The target is a DUF814 domain-containing protein from Lentisphaerota, possibly just one domain of it. Its site comprises the N-terminal strand, the neighboring sheet and helix, and the C-terminal tail.

Target sequence: MWVYPLPQGWMAYAGKTDADNDLLSCSFARKTDYWFHAHAVPGSHVILRGPENCAPDRMLLELAAGIAAWHSKARHSGSCNVDCTLAVNVSKPPGAPPGTVSLSRSRLLKVKPGLWVDSAAPELF

Starting design, a 94-residue minibinder: MSDEEAIEEIIERLLARFEREGYSPEYLERARESAREFAEAVLEKLRRRGRRLTPAHRELLYRVKLDFGEKILDGRPFFMDSEGKPLDIEFRIP

Predicted structure:
């Protein structure tokens, strides 16, 4: 999976595989984490986690949504709708294939696919 | 300090945090074992790329281990997969 440190002590975790997506959505996520996925296209599940008792601002939500769109079939579009919800609203239906989940509620964020990169090149482990 | 010494400092910091939060001695020992295996896998990936563990990497490793180490998945610390191997994690610095 990919790990993105974000401003203000926030972290975004993105699945590389369907197994990563299941792990993130079904086991790793706390009820208060935010969950993201590019709307209606194949893509990574993204978990946004911050400091205890903190809500993310709009900038943090858009960064996480941009990561989800970047790790999706919509990567090269100029704009992408991204599902955004609390992880408590995400569930694995019985018998669903790996990487498939259901949302009890969600809102859409419209973002450009992209990674936030400062003047330092991203490093891979 | 060496990368190995830095890894041990991160592990001790993690276990001290878990001890203060009331985790059992049995959990602390399992977490130590799994945290070391995870960190050795990360060092091996860095070595293959000709890279060293930077201070920024140390803080990120601590945060990732804290986030994953708070849960046990299938009787194992969470940063191990279902086969008992370290999770394959890639850091991307935005």
């Amino acid at each position: 999976m990919w790990v993105y440190p974000l401003p203000q002590g926030w972290m975004a975790y993105a699945g590389k595989t369907d197994a990563d997506n299941d792990l993130l959505s079904c086991s790793f996520a706390r009820k208060t984490d935010y969950w993201f996925h590019a709307h209606a296209v194949p893509g990574s599940h993204v978990i946004l986690r911050g400091p205890e008792n903190c809500a993310p601002d709009r900038m943090l939500l858009e960064l996480a949504a941009g990561i989800a769109a970047w790790h999706s079939k919509a990567r090269h579009s100029g704009s992408c709708n991204v599902d955004c919800t609390l992880a408590v609203n995400v569930s694995k239906p019985p018998g669903a294939p790996p990487g498939t989940v259901s949302l009890s509620r969600s809102r859409l964020l419209k973002v450009k696919p992209g990674l936030w990169v400062d003047s330092a090149a991203p490093e891979l482990f | 300090m060496s990368d190995e010494e830095a890894i041990e400092e991160i592990i001790e910091r993690l276990l001290a945090r878990f001890e203060r939060e009331g985790y059992s001695p049995e959990y602390l020992e399992r977490a130590r074992e799994s945290a070391r295996e995870f960190a050795e896998a990360v060092l091996e990936k860095l070595r293959r790329r000709g890279r060293r563990l930077t201070p920024a990497h140390r803080e990120l490793l601590y945060r990732v281990k804290l986030d994953f180490g708070e849960k046990i998945l299938d009787g194992r610390p969470f940063f191990m997969d279902s086969e008992g191997k370290p999770l394959d994690i890639e850091f991307r610095i935005p």

All structures and binding effects here, however plausible, are computed rather than measured. At the start, the binder's strand pairs with target Met1 and Val3, its third helix lies against target Tyr13 and Phe28, and its second helix meets target Phe125. Each variant is built on the incumbent, the best design so far. Residues are the binder's unless marked as the target's.

With Glu70→Asp/Glu90→Gln/Phe91→His, predicted binding suffers badly. Glu70 and Glu90 form salt bridges with target Arg30 and Lys16 respectively, while Phe91 rests on target Val3 and Phe125. The variant cannot be placed reliably, and the shorter acid, lost charge and more polar ring are all suspects.

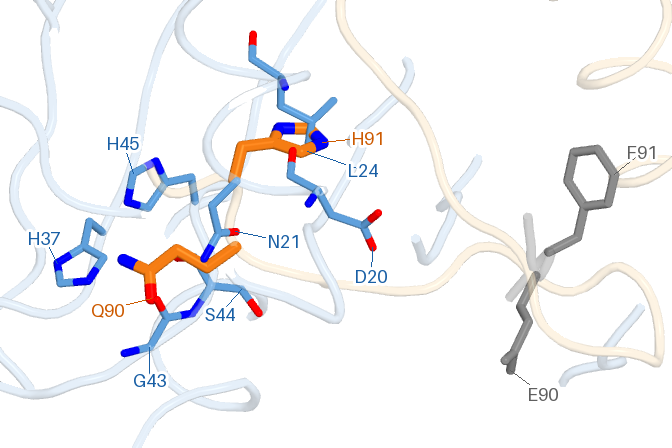
Glu90→Gln/Phe91→His overlaid on the earlier pose, with old side chains gray, new ones orange, and target residues including Asp20, Leu24 and His37 blue. Each close-up shows one of several predicted models, with close polar atoms joined by dashes; the text goes by what most predictions agree on, which may be fewer bonds.

For Glu90→Asp/Phe91→Leu, the computed call is favorable, making this the incumbent. Asp90 keeps the strand pairing and the salt bridge to target Lys16. Leu91 stays against target Val3 but leaves target Phe125, as does Lys45. These losses do not explain the gain.

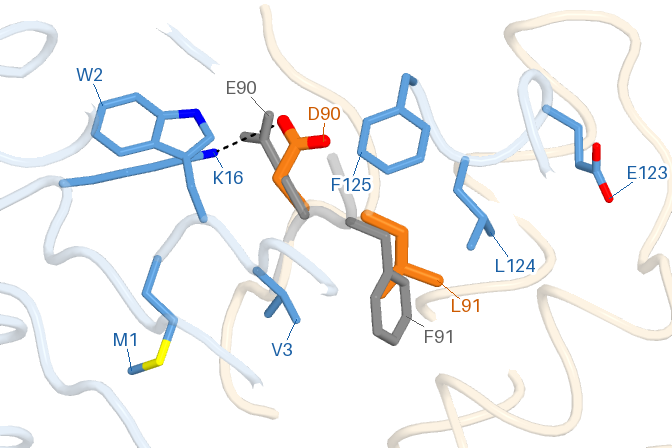
Glu90→Asp/Phe91→Leu with target Met1, Trp2, Val3, Lys16 and Phe125.

Versus the incumbent, Ile72→Thr/Arg92→Tyr is predicted to be a much weaker binder. Ile72, in the third helix, only grazes target Leu23, and Arg92, in the strand, hydrogen-bonds to the backbone of target Pro122. No dependable complex emerges to show which change does the damage.

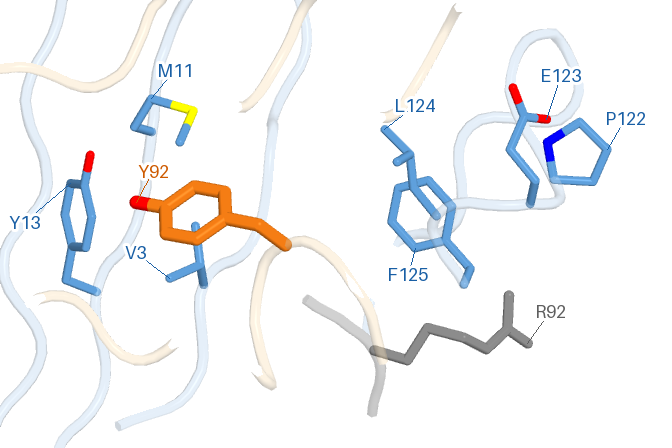
Arg92→Tyr overlaid on the earlier pose, with target Val3, Met11, Tyr13 and Pro122 through Phe125.

Pro25→Glu/Arg92→Tyr leaves the modelled hold on the target looser. Tyr92 trades arginine's hydrogen bond for backbone pairing with target Val3 and contact with target Tyr4, Val117, Ala121 and Pro122. Position 25, in the second helix, has no lasting contact either way, so the interface gives no clear reason for the decline.

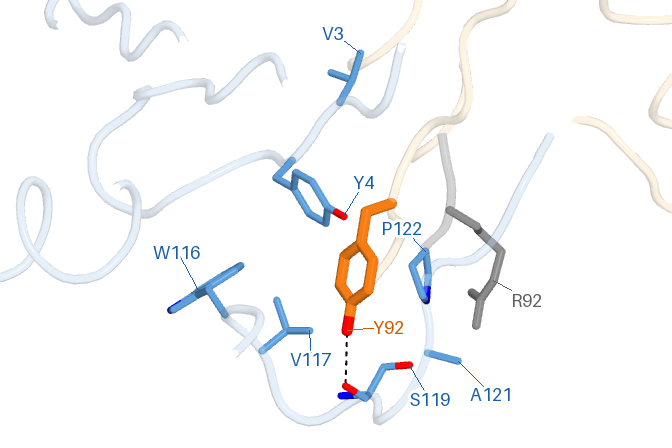
Arg92→Tyr with target Val3, Tyr4, Val117, Ala121 and Pro122.

The binder with Ile72→Thr alone is a far weaker predicted hit, with no trustworthy placement. Since Ile72 hardly reaches target Leu23, a smaller, polar side chain may be disturbing the binder's own packing. That could also account for the earlier pair containing this change.

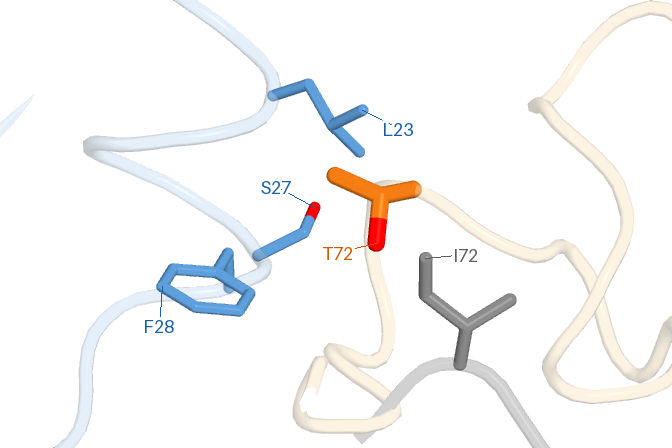
Ile72→Thr overlaid on the earlier pose, with target Leu23, Ser27 and Phe28.

With Asp67→Glu, computed binding suffers. From the third helix, Asp67 hydrogen-bonds to target Tyr13, lies against target Phe28, and holds target Arg49 by a salt bridge and a backbone hydrogen bond. Glutamate keeps the bridge and the phenylalanine contact but loses the hydrogen bonds, and Arg63 also releases the backbone of target Arg49. With charge unchanged, the extra methylene seems to spoil the fit.

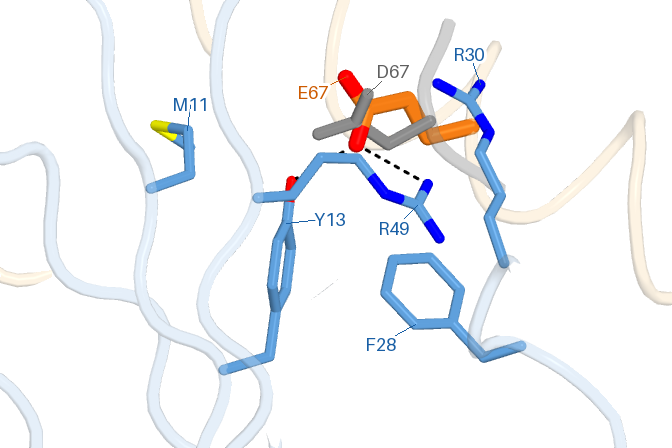
Asp67→Glu with target Met11, Tyr13, Phe28, Arg30 and Arg49.

For Leu60→Val/Arg92→Tyr, the prediction is favorable, and both changes carry forward. Val60, in the third helix, keeps target Pro5 but loses target Met11. Tyr92 pairs with the backbone of target Val3 and settles among target Trp2, Tyr4, Pro122 and Leu124, a nonpolar patch suited to a ring. The same tyrosine loses alongside Pro25→Glu, so the accompanying change appears to matter.

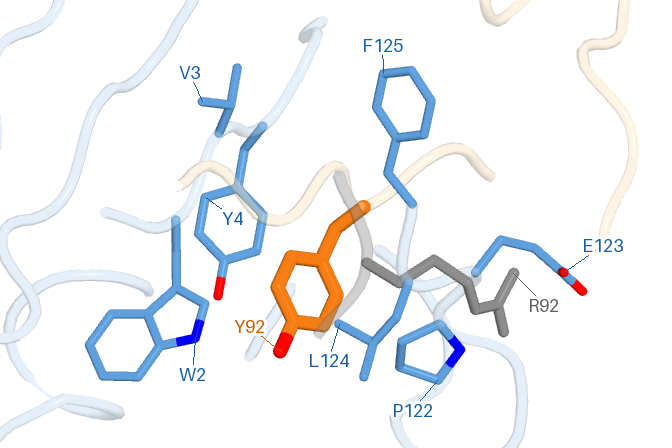
Arg92→Tyr with target Trp2, Val3, Tyr4, Pro122 and Leu124.

Against the new incumbent, Leu46→Glu/Asp90→Tyr/Leu91→Thr is expected to bind far more weakly. Both leucines contact target Phe125, and Asp90 bridges to target Lys16. The variant's position is uncertain, but putting charged and polar groups beside that phenyl ring is a plausible cost.

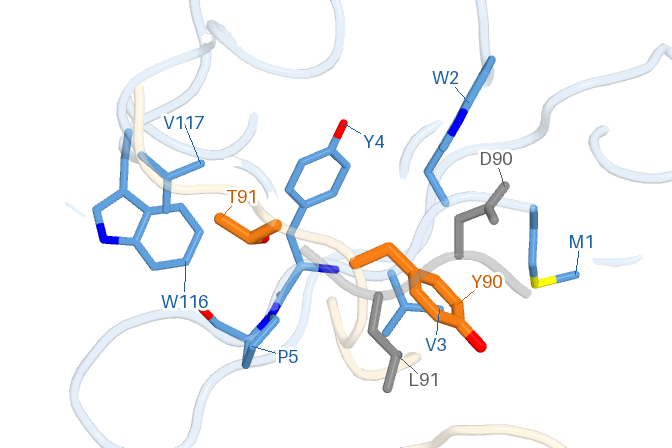
Asp90→Tyr/Leu91→Thr overlaid on the earlier pose, with target Met1 through Pro5, Trp116 and Val117.

Arg49→Lys/Val64→Leu leaves the predicted hold much looser. Binder Arg49, in the second helix, hydrogen-bonds to the backbone of target Phe125, whereas lysine merely brushes target Leu124. Leu64 sits more firmly on target Val3 and Tyr13 than valine does, yet Asp67 loses its backbone hydrogen bond to target Arg49. Either the lost tail contact or crowding along the third helix could be responsible.

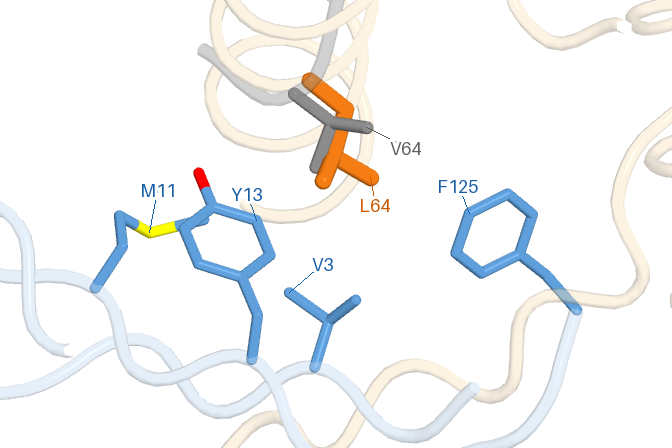
Val64→Leu with target Val3, Met11, Tyr13 and Phe125.

The binder with Arg63→Met/Glu70→Tyr comes out as a much weaker computed hit. Arg63 hydrogen-bonds to the backbones of target Gly9 and Arg49, and Glu70 pairs with target Arg30. Neither replacement offers the same chemistry, which may be why no convincing complex forms.

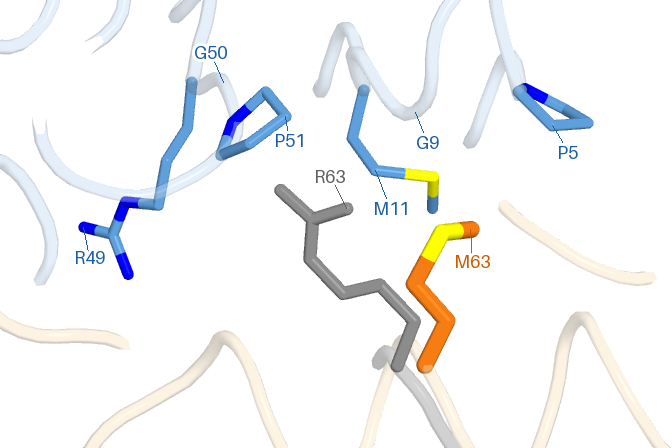
Arg63→Met overlaid on the earlier pose, with target Gly9, Met11 and Arg49.

With Phe68→Leu/Asp88→Pro, predicted binding declines. Phe68, in the third helix, spans target Met1, Tyr13 and Phe28, while leucine reaches only the last. Pro88 preserves backbone pairing with target Met1, although binder Arg49 and Asp67 lose hydrogen bonding to the target. The missing ring is a likely cause, but proline may contribute.

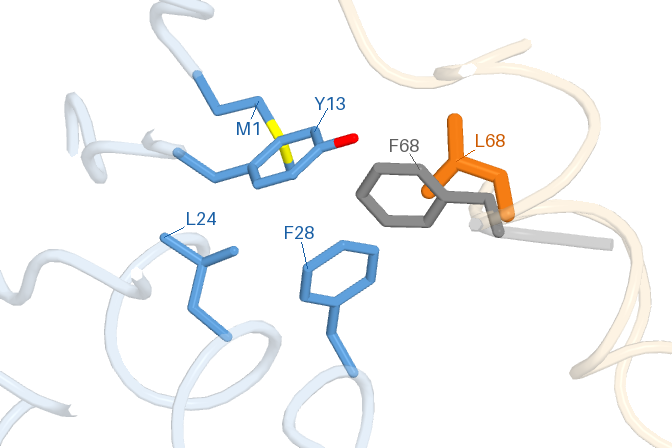
Phe68→Leu with target Met1, Tyr13, Leu24 and Phe28.

Ile72→Thr is evaluated again on the current incumbent, and the computed call is strongly unfavorable. Ile72 now has no persistent target contact, yet the variant still fails to dock reliably. This strengthens the case for a structural role within the binder.

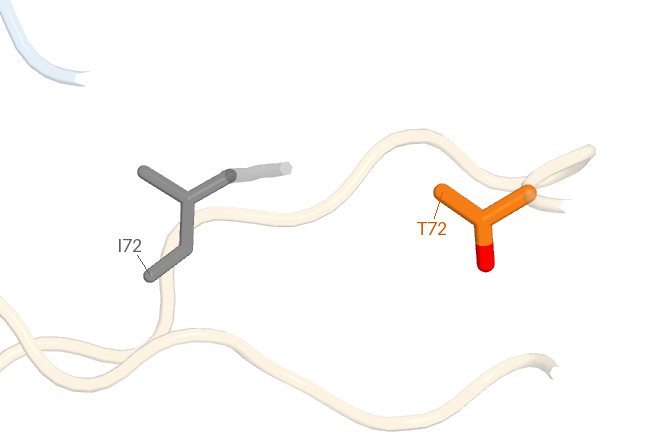
Ile72→Thr overlaid on the earlier pose, with no target residue near enough to draw.

Versus the incumbent, Lys45→Gln/Leu87→Ala is modelled as by far the weaker binder. Lys45, in the second helix, sits near the like-charged target Lys16, and the loop residue Leu87 skims target Met1 and Leu23. Such marginal contacts explain little, and the variant's binding geometry is unresolved.

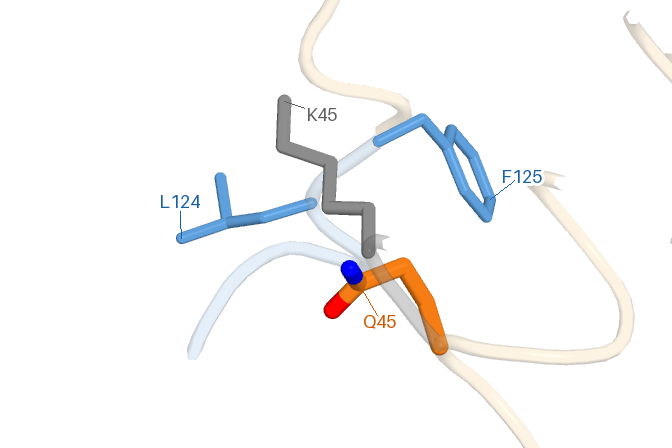
Lys45→Gln with target Leu124 and Phe125.

Lys65→Met leaves the predicted hold tighter and joins the incumbent. Neither side chain engages the target consistently, so contacts do not explain it. Methionine, uncharged and comfortable in helices, may help the third helix sit against the rest of the binder.

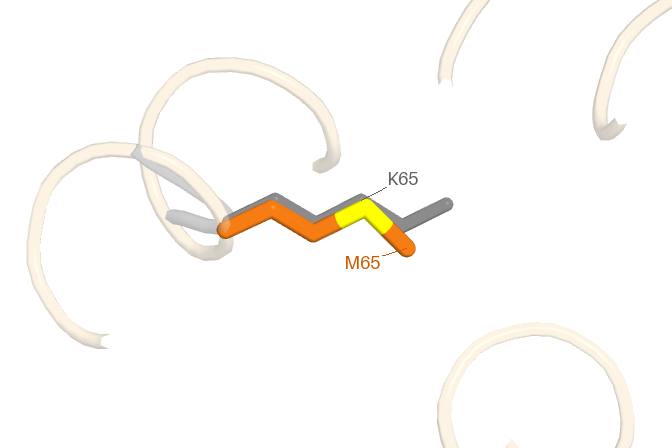
Lys65→Met, with no target residue near enough to draw.

The binder with Pro25→Glu/Glu33→Arg is a comparable predicted hit, so the incumbent stays. Both second-helix positions lack sustained target contact before and after, consistent with their tolerating these changes in charge.

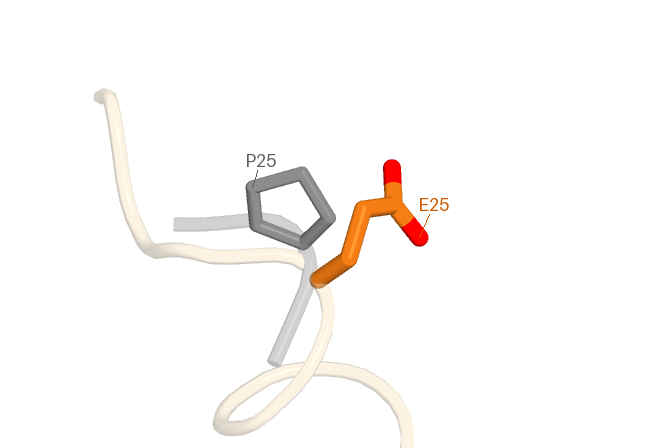
Pro25→Glu, with no target residue within drawing range.

With Arg63→Val/Phe68→His/Pro94→Met, modelled binding suffers severely, and the binder adopts a different pose. Val63 now meets target Asn53 through Ala55, His68 has no stable partner, and the terminal Met94 lands by target Tyr34, Cys84, Thr85 and Arg107. Losing arginine's hydrogen bonds and phenylalanine's nonpolar packing together plausibly unseats the third helix.

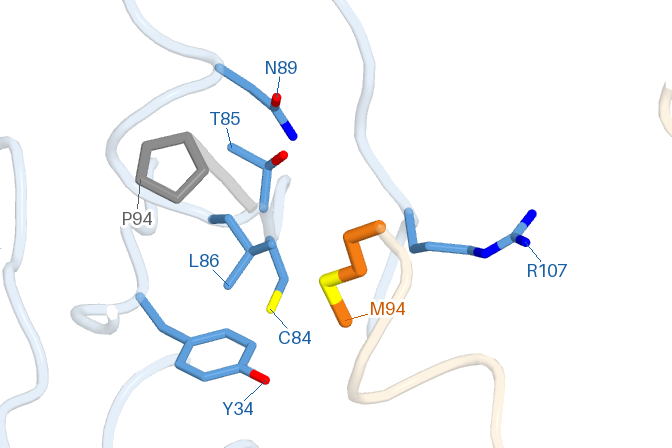
Pro94→Met with the old binder overlaid on the new pose, beside target Tyr34, Cys84, Thr85 and Arg107.

For Asp88→Val/Ile89→Trp/Asp90→Tyr, the computed verdict is favorable, and all three carry forward. Val88 keeps its backbone pairing with target Met1. Trp89 retains target Val3 and adds contact with target Met1 and a backbone hydrogen bond to target Phe125. Tyr90 gives up the salt bridge but spreads over target Met1, Trp2, Lys16, Pro122 and Leu124, while Asp81 and Ser82 in the loop reach target Ala19. Broader aromatic coverage probably outweighs the lost charge pair, though no change is isolated.

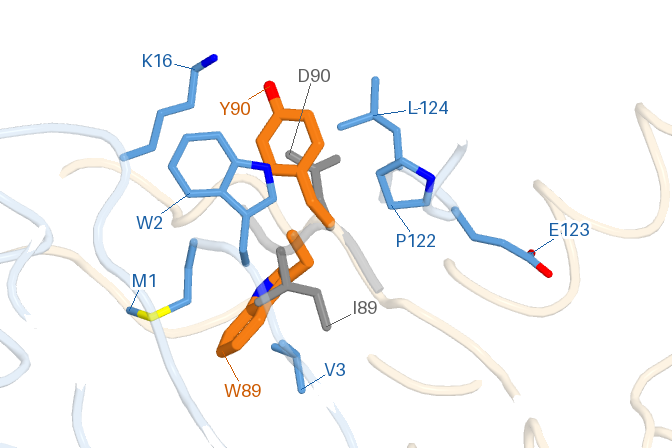
Ile89→Trp/Asp90→Tyr with target Met1, Trp2, Val3, Lys16, Pro122 and Leu124.

Compared with that incumbent, Arg49→Lys/Asp67→Asn is predicted to bind much more weakly. Binder position 49 makes only glancing contact either way. Asn67 still engages target Tyr13 and Phe28 but loses the salt bridge and backbone hydrogen bond to target Arg49, which Arg63 also releases. The missing charge is a tempting explanation, but Arg49→Lys appears in an earlier large loss too.

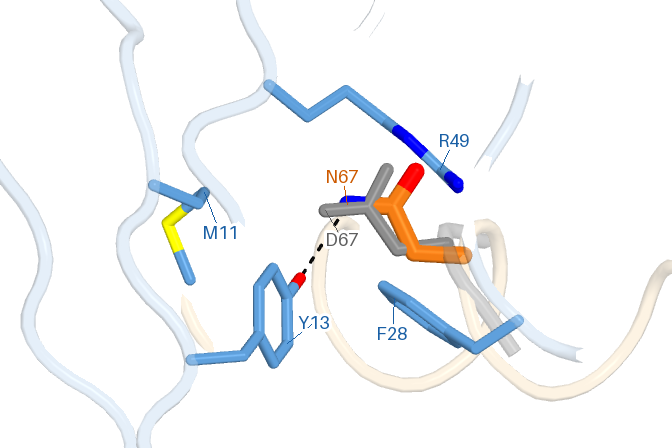
Asp67→Asn with target Met11, Tyr13, Phe28 and Arg49.

Val42→Gly/Phe68→Arg/Tyr92→Phe leaves the expected hold far looser. Gly42, in the second helix, nearly loses target Phe125, and Arg68 replaces close aromatic packing with faint contact at target Leu23 and Phe28. Phe92 keeps tyrosine's contacts and adds target Trp2, so the first two changes are the likelier causes.

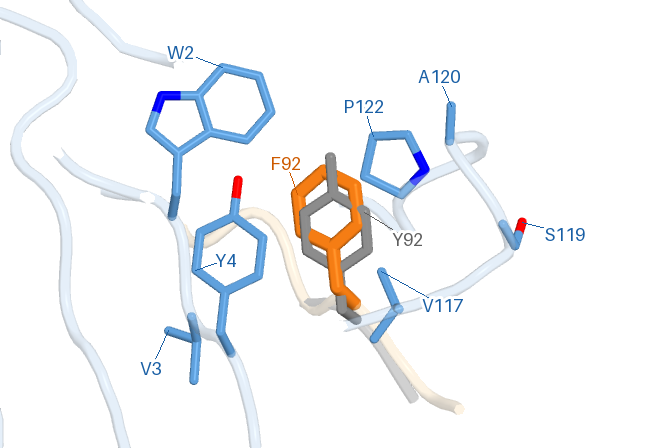
Tyr92→Phe with target Trp2, Val3, Tyr4, Val117 and Pro122.

The best design overall carries Leu60→Val/Lys65→Met/Asp88→Val/Ile89→Trp/Glu90→Tyr/Phe91→Leu/Arg92→Tyr and is predicted to bind far better than the start.

Final sequence: MSDEEAIEEIIERLLARFEREGYSPEYLERARESAREFAEAVLEKLRRRGRRLTPAHREVLYRVMLDFGEKILDGRPFFMDSEGKPLVWYLYIP

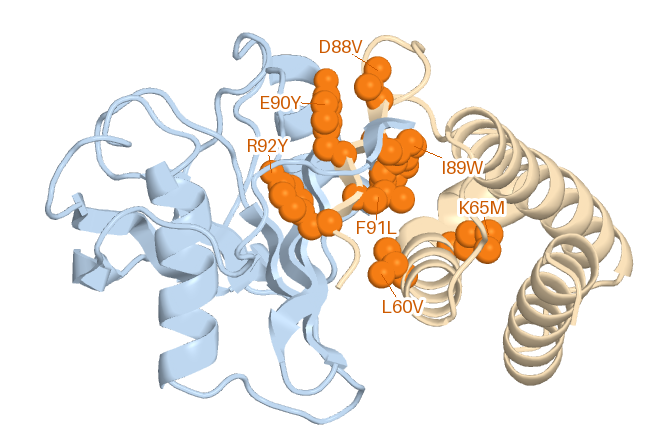
The final complex, with the target pale blue, the binder pale orange, and side chains that differ from the start as orange spheres.

The predictions favor a binder strand at positions 88 to 92 that pairs with both the target's N-terminal strand and its tail. Nonpolar and aromatic side chains suit it, with Trp89, Tyr90 and Tyr92 covering the surface and Leu91 against target Val3 and Phe125, though these are only tested in combinations. On the third helix, they favor Arg63 for backbone hydrogen bonds, a short acid at 67 for target Tyr13 and Arg49, and Phe68 across target Met1, Tyr13 and Phe28. Away from direct contact, they prefer isoleucine at 72 and methionine at 65.

The clearest things to avoid are threonine at 72 and a longer acid at 67. Less directly, the predictions also argue against replacing binder Arg49, Arg63 or Phe68, neutralizing Asp67, or removing the nonpolar side chains at 42, 46 and 91 around target Phe125.